Single replacements in a minibinder against an Aeromonadaceae DUF2750 protein

The target was a DUF2750 domain-containing protein from Aeromonadaceae.

Target sequence: MLLEILGLKFLTSNIREMIMTYPLSPEEFQTTLAQDAEQRYHHFLQQAVLHNEVWILKDDEGCVSLSTDDEECIPVWPHPDYAKAWAGNDFAACEPYAVPLKTWLDRWVKGMSEDGVAVAVFPLADADGVVEDPATMADDLLRKMAKLNRKK

Starting binder sequence: MTPFERFEAEARAEASRMENESLASQIFRALKQVRTLRDDAGISDEEALRFAQLAVESLLAGRGRPKLKLSEEVERRYEEAKRARRGRRIPIPQ

Here is the predicted structure of the unmutated complex.
């Protein structure tokens, strides 16, 4: 319990860190959920480049995968709130995990390609995401990065 | 190694040397599909070799991944194998 004199509340707050990233308003969350798979793919590219992060879902055993369209896939999202919404009860023990964009491009793309693992981009509970080849999505990310740099 | 396993190893080695990373990735994915069909859905090594050769040849020719023609029983077992793999964990690259 909070002890006002000794500042125990402050110590408890400092110990309990949360998974934090850029803010996502409820309004933006709902608007993005209404998009189709192609729109969510492009939204993912833009946000991943803008914020330098790719979100996956994991537990102590590793990264969550799924089997869809004759592919083993890793699902990815631009923000942890979407990953949590997708996880629901089936993956309630899993947590969102941010992969830095550089780590994604330098390590995950090569590893996934060699292991024959595709990317399921921004799936929803009731709608599949675009299933894409990790090298192709990497090229799309790099193209988006170059485009944003040219607008400087 | 079986003839399929030898072909698989050779195709993977060639794919890992390709400059076209997307084509290489598609070859890896196609070979993985055929491996799953052999290991979990019961196609023979001879059928696996034939499917792997078809897929790689189609990809190299720029015709994409072919739709593999499977018997009803193989398709049923393949769907069961895919369902069993849903939610599997993949080691996180370090």
């Amino acid at each position: 319990m909070l002890l006002e004199i000794l500042g125990l509340k402050f110590l408890t707050s400092n110990i309990r860190e949360m998974i934090m990233t850029y803010p996502l308003s409820p309004e933006e969350f709902q608007t993005t959920l209404a998009q189709d798979a192609e729109q969510r793919y492009h939204h993912f590219l833009q946000q991943a480049v803008l914020h330098n992060e790719v979100w996956i879902l994991k537990d102590d055993e590793g990264c969550v995968s799924l089997s869809t369209d004759d592919e083993e896939c890793i699902p990815v999202w631009p923000h942890p709130d979407y990953a949590k919404a997708w996880a629901g009860n089936d993956f309630a023990a899993c947590e969102p995990y941010a992969v830095p964009l550089k780590t994604w491009l330098d390590r995950w793309v090569k590893g996934m390609s060699e292991d024959g693992v595709a990317v399921a981009v921004f799936p929803l509970a009731d709608a599949d995401g675009v299933v894409e080849d990790p090298a192709t999505m990497a090229d799309d990310l790099l193209r988006k990065m170059a485009k944003l740099n040219r607008k400087k | 190694m079986t003839p399929f396993e030898r072909f698989e190893a050779e195709a993977r080695a060639e794919a890992s040397r390709m400059e076209n990373e997307s084509l290489a990735s598609q070859i890896f994915r196609a070979l993985k599909q055929v491996r799953t069909l052999r290991d979990d859905a019961g196609i023979s090594d001879e059928e696996a070799l034939r499917f792997a050769q078809l897929a790689v040849e189609s990809l190299l020719a720029g015709r994409g991944r072919p739709k593999l023609k499977l018997s009803e029983e193989v398709e049923r077992r393949y769907e069961e194998a895919k369902r069993a793999r849903r939610g599997r964990r993949i080691p996180i690259p370090q």

All structures were computed and each effect was judged from the predicted interface, with nothing measured in a laboratory.

Trial 1 made the replacement I92S in the starting design, the first template (the best design so far). Ile92, in the binder's C-terminal loop, had rested against target Lys58, Gly62 and Trp108. The change was computed to be strongly unfavorable. No reliable binding pose emerged, probably because a small polar serine could not cover the nonpolar surface that isoleucine had buried.

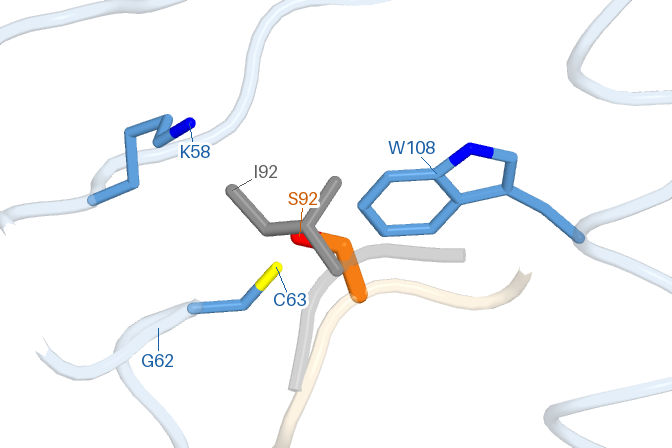
I92S with target Lys58, Gly62, Cys63 and Trp108, showing the old side chain in gray, the new one in orange and target residues in blue. Only one of the repeated predictions is pictured each time, with dashes for its possible hydrogen bonds; some don't hold up in repeat predictions, and the text doesn't count them.

Trial 2 introduced S25H in the binder's second helix, where Ser25 had touched target Ser113 and hydrogen-bonded to Asp133. This was predicted to diminish binding. Histidine bonded to the Ser113 backbone and lay against target Gly116, Val117, Asp133 and Pro134, but binder Ser22 lost its hydrogen bond to target Thr136, and binder Arg65 its salt bridge to target Glu71. The wider contact may not have repaid these losses and the cost of partly burying a polar ring.

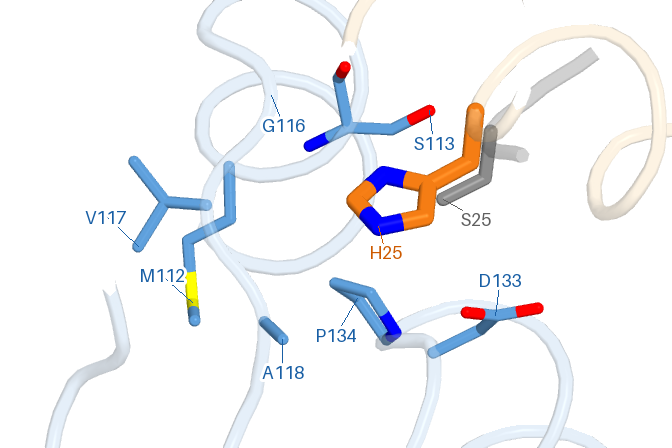
S25H with target Ser113, Gly116, Val117, Asp133 and Pro134.

In trial 3, R89L altered the binder's strand, where Arg89 had lain along target Asp59, Glu61, Gly62 and Val64 and formed a salt bridge with Asp59. Predicted binding diminished sharply. The variant could not be placed with confidence, suggesting that this acidic patch needed a positive partner.

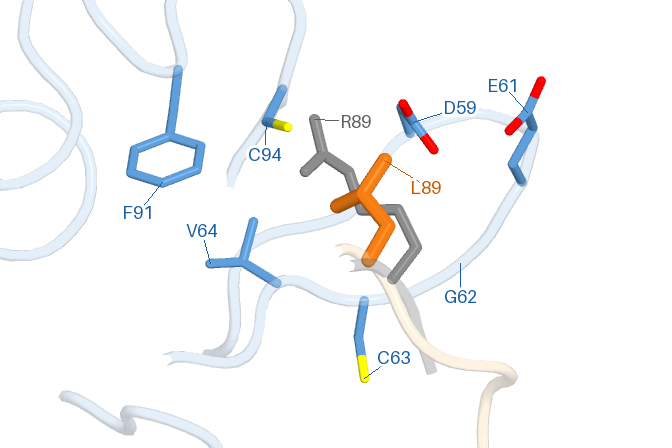
R89L with target Asp59, Glu61, Gly62 and Val64.

Trial 4 tested P93F in the binder's C-terminal loop, where proline had contacted target Trp108. The replacement was computed to be favorable and entered the template. Phe93 packed against target Trp108, Gly111 and Met112, and its backbone hydrogen-bonded to Trp108. The aromatic ring probably covered this hydrophobic patch more fully, and removing proline may also have freed the backbone to adjust.

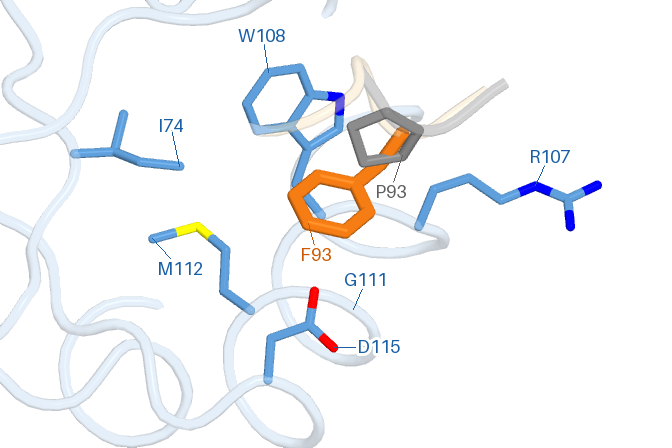
P93F with target Arg107, Trp108, Gly111 and Met112.

Trial 5 placed F28Y in the binder's second helix, where Phe28 had leaned on target Ser113 and Glu114. The computed effect was neutral, and the template kept phenylalanine. Tyrosine met the same residues, so the ring appeared to provide the contact while the hydroxyl added little.

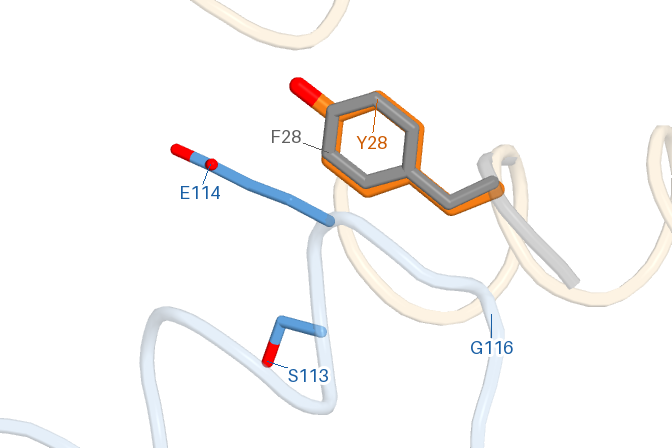
F28Y with target Ser113, Glu114 and Gly116.

Trial 6 made S25Y, replacing the binder serine that touched target Ser113 and bonded to Asp133. It was predicted to boost binding and was carried forward alongside Phe93. Tyr25 spread over target Ser113, Gly116, Val117, Ala118, Asp133 and Pro134 and hydrogen-bonded to Glu71. Nearby, binder Lys32 gained a bond to the target Gly116 backbone, and binder Arg29 shifted its packing from Gly116 and Asp133 to Glu71. Tyrosine's larger, less polar ring probably suited this surface better than histidine's had.

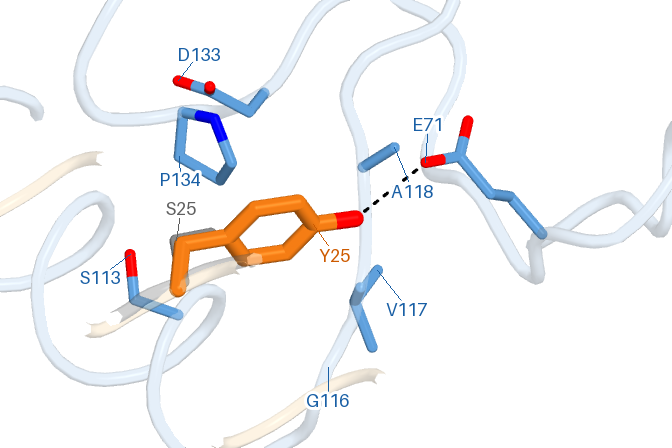
S25Y with target Glu71, Ser113, Val117, Ala118, Asp133 and Pro134.

In trial 7, E46A shortened a glutamate in the binder's third helix that had no persistent contact with the target. Predicted binding was essentially unchanged, and the template stood. Alanine likewise made no lasting contact, as expected for a position outside the interface.

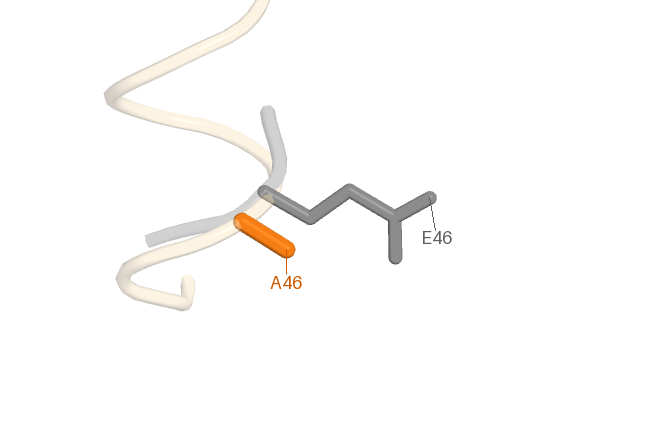
E46A, with no target residue near enough to be drawn.

Trial 8 introduced K32R in the binder's second helix. Lys32 had formed a salt bridge with target Glu72, bonded to the backbones of Asp115 and Gly116, and rested on Gly116. The replacement was computed to be highly unfavorable. Arginine retained the links to Glu72 and Asp115 but not to Gly116, and binder Tyr25 lost its bond to target Glu71. Charge alone thus seemed insufficient, and lysine's compact amino group may have fitted the backbone oxygens better than a broad, flat guanidinium group.

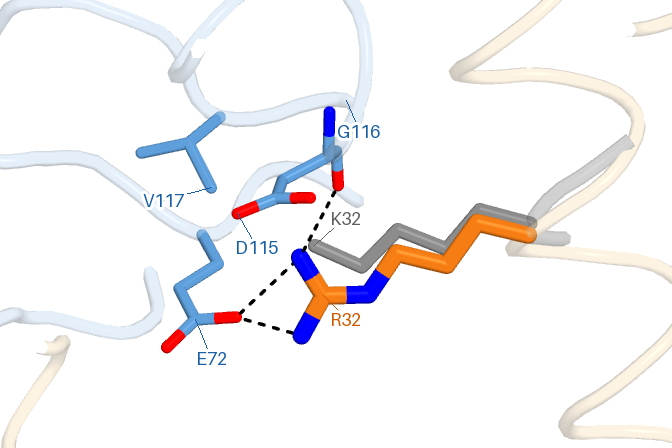
K32R with target Glu72, Asp115, Gly116 and Val117.

Trial 9 tested K32L at the same binder lysine, the partner of target Glu72, Asp115 and Gly116. Leucine was predicted to diminish binding greatly. It only grazed Asp115, and new contacts from binder Tyr25 and Arg29 did not compensate. The likely cause was that a hydrocarbon side chain could supply neither the salt bridge nor the hydrogen bonds.

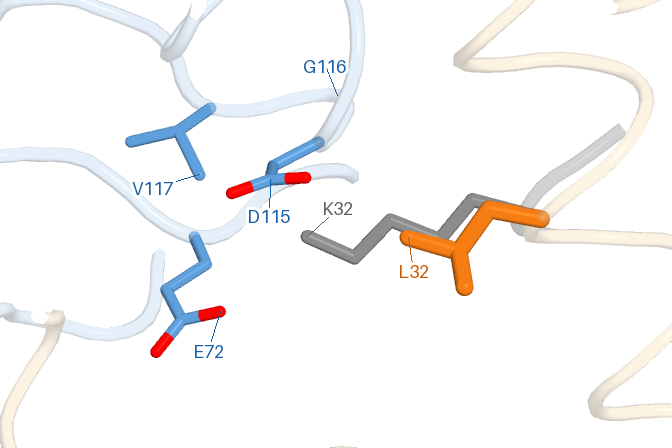
K32L with target Glu72, Asp115, Gly116 and Val117.

In trial 10, Q94R changed the binder's C-terminal residue, whose backbone had hydrogen-bonded to target Arg107. The result was computed to be neutral, and the replacement was not kept. Arg94 preserved that bond and added one to target Tyr97. A bond at a mobile chain end, competing with water, may have been worth little.

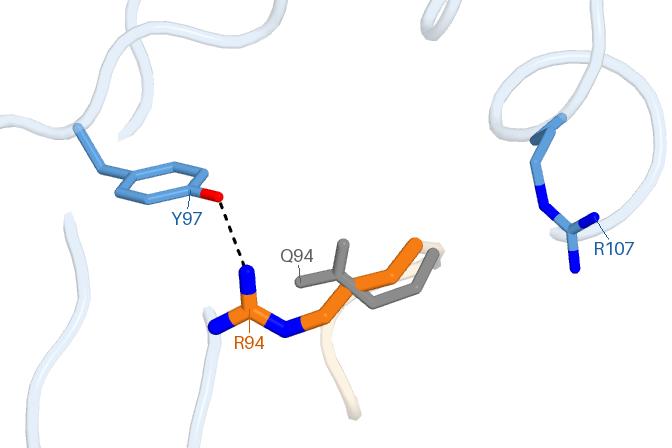
Q94R with target Tyr97 and Arg107.

Trial 11 made F28L, exchanging the binder ring that lay against target Ser113 and Glu114 for a branched aliphatic group. A large loss of binding was predicted, and no dependable pose was found. Since tyrosine had been tolerated, the site appeared to require a broad aromatic face more than hydrophobicity alone.

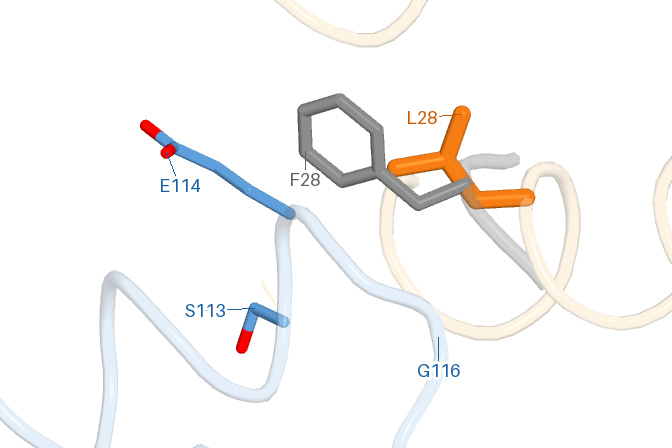
F28L with target Ser113, Glu114 and Gly116.

Trial 12 placed K82N in the binder's fourth helix, where Lys82 had formed a salt bridge with target Asp70. The change was computed to be favorable and joined Tyr25 and Phe93 in the template. Asn82 packed against target Asp69 and Asp70, bonded to the Asp69 backbone, and reached Ser67 through its own backbone. Binder Arg29 moved its salt bridge from target Glu71 to Asp70, binder Tyr78 gained a hydrogen bond to Asp70, and binder Tyr25 gave up its bond to Glu71. The shorter side chain probably let this acidic loop settle against the binder while Arg29 took over the charge pairing.

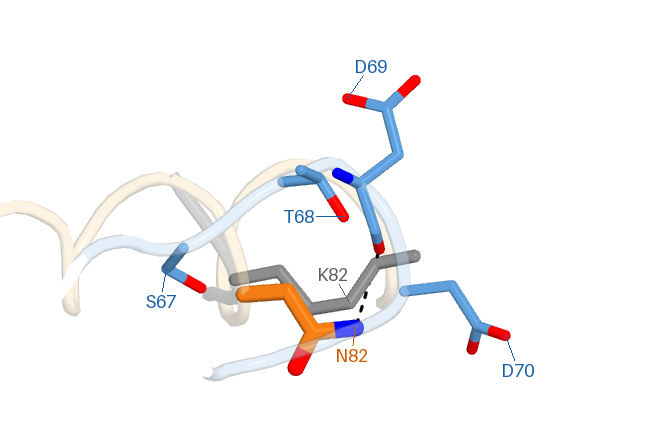
K82N with target Ser67, Thr68, Asp69 and Asp70.

In trial 13, Y78P replaced the tyrosine in the binder's fourth helix that touched and hydrogen-bonded to target Asp70. This was predicted to diminish binding severely. The complex could not be modelled reliably. Proline lacked both the hydroxyl and a backbone amide hydrogen, so the lost contact, a disrupted helix or both could have been responsible.

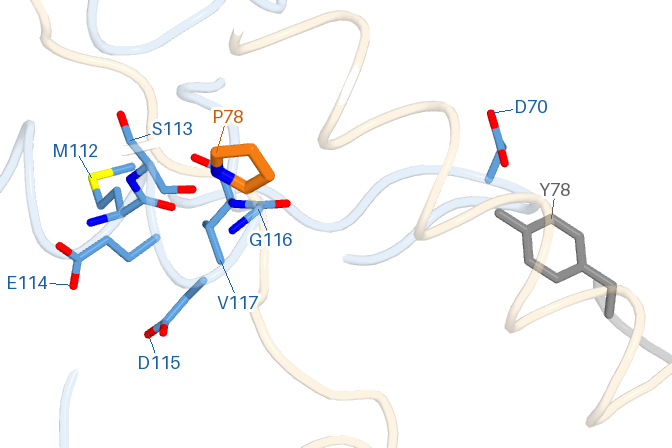
Y78P, laid onto the earlier design's pose, with target Asp70 and Met112 through Val117.

Trial 14 introduced R89W at the binder strand arginine that paired with target Asp59 and contacted Glu61, Gly62 and Val64. The computed effect was strongly unfavorable. Trp89 occupied a different site, among target Ile74, Trp108, Gly111, Met112, Asp115 and Val117, and made a backbone bond with Cys63, while binder Arg88 picked up the salt bridge to Asp59. This suggested that the strand had slipped in register, burying the tryptophan at the expense of the original arrangement.

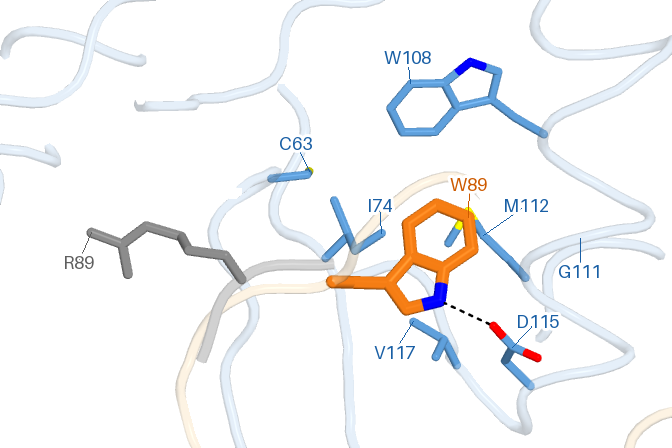
R89W with target Cys63, Ile74, Trp108, Met112, Asp115 and Val117.

Trial 15 tested R89I, again replacing the binder's partner for target Asp59. Isoleucine was predicted to diminish binding markedly. It still lay along target Asp59, Glu61, Gly62 and Val64 and also touched Cys63, but formed no salt bridge. Because isoleucine generally suits strands and the packing persisted, the missing charge was the likeliest explanation.

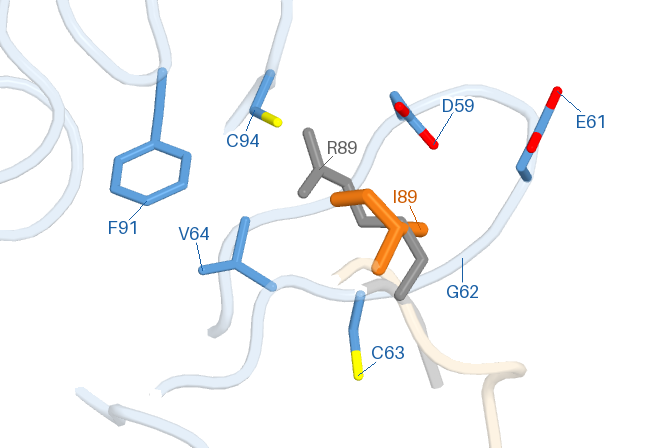
R89I with target Asp59, Glu61, Gly62, Cys63 and Val64.

In trial 16, Y25S restored the binder's original serine where tyrosine had covered target Ser113, Gly116, Val117, Ala118, Asp133 and Pro134. The reversal was computed to be highly unfavorable. Serine hydrogen-bonded to Ser113 and Asp133 but packed only against Ser113, and binder Arg29 switched from target Asp70 back to Glu71. Tyr25 had already lost its Glu71 bond in this template, so its value probably lay mainly in the ring's coverage.

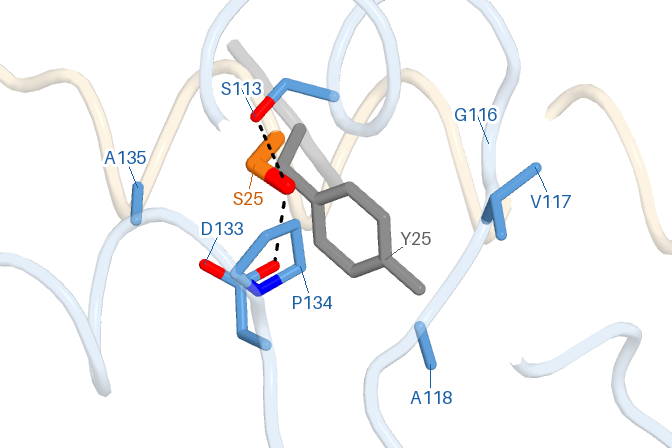
Y25S with target Ser113, Gly116, Val117, Ala118, Asp133 and Pro134.

Trial 17 made R89L in the current template, where binder Arg89 still paired with target Asp59 and contacted Glu61, Gly62 and Val64. As in trial 3, predicted binding diminished greatly. A pose was obtained this time, with leucine touching only Gly62 and Val64. The gains made elsewhere apparently could not offset losing the contacts with both acidic residues.

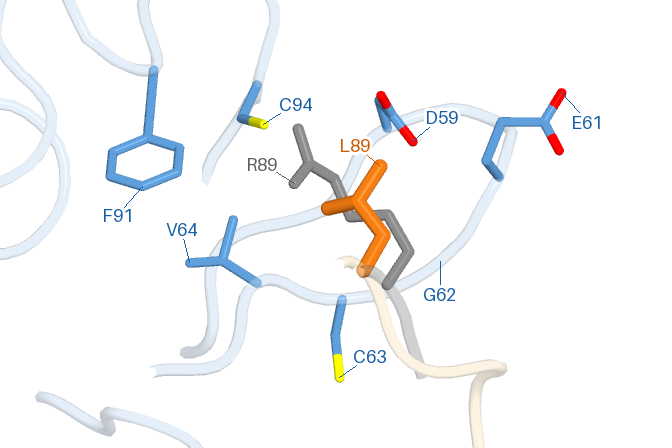
R89L with target Asp59, Glu61, Gly62 and Val64.

Trial 18 placed N20D in a binder loop, where asparagine had made no sustained target contact. The replacement was computed to be neutral and was not adopted. Aspartate also stayed clear of the target. Binder Tyr25 lost its contact with target Ala118, which therefore seemed dispensable.

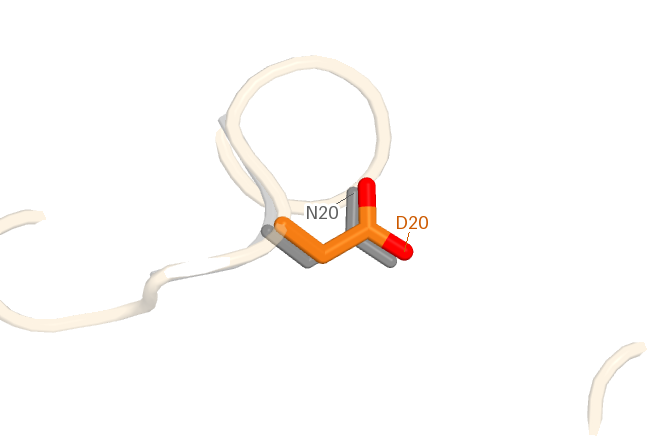
N20D, with no target residue near enough to be drawn.

The best design overall carried S25Y, K82N and P93F. It was predicted to bind far better than the starting design, and its interface was modelled with confidence.

Final binder sequence: MTPFERFEAEARAEASRMENESLAYQIFRALKQVRTLRDDAGISDEEALRFAQLAVESLLAGRGRPKLKLSEEVERRYEEANRARRGRRIPIFQ

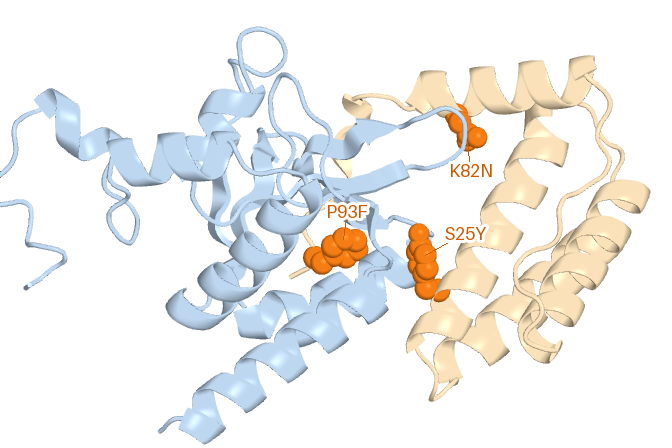
The whole final complex, with the target in pale blue, the binder in pale orange, and binder Tyr25, Asn82 and Phe93 as orange spheres.

Taken together, the predictions favored a binder that engaged three regions of the target. On the binder's second helix, they favored tyrosine at 25 over the target surface around Val117 and Pro134, an aromatic ring at 28 against Ser113 and Glu114, and lysine at 32 between Glu72 and the Asp115 and Gly116 backbones. Along the binder's strand and tail, whose backbone paired with target Cys63 and Ser65, they favored arginine at 89 beside Asp59, with hydrophobic isoleucine at 92 and aromatic phenylalanine at 93 around Trp108. At the target's acidic loop containing Asp69 and Asp70, they favored a short, polar asparagine at binder position 82, accompanied by binder Tyr78 and Arg29.

The predictions disfavored serine or histidine at binder position 25, leucine at 28, arginine or leucine at 32, proline at 78, hydrophobic residues at 89 and serine at 92. The replacements tried at 20, 46 and 94, outside the interface or at its edge, made no appreciable difference to predicted binding.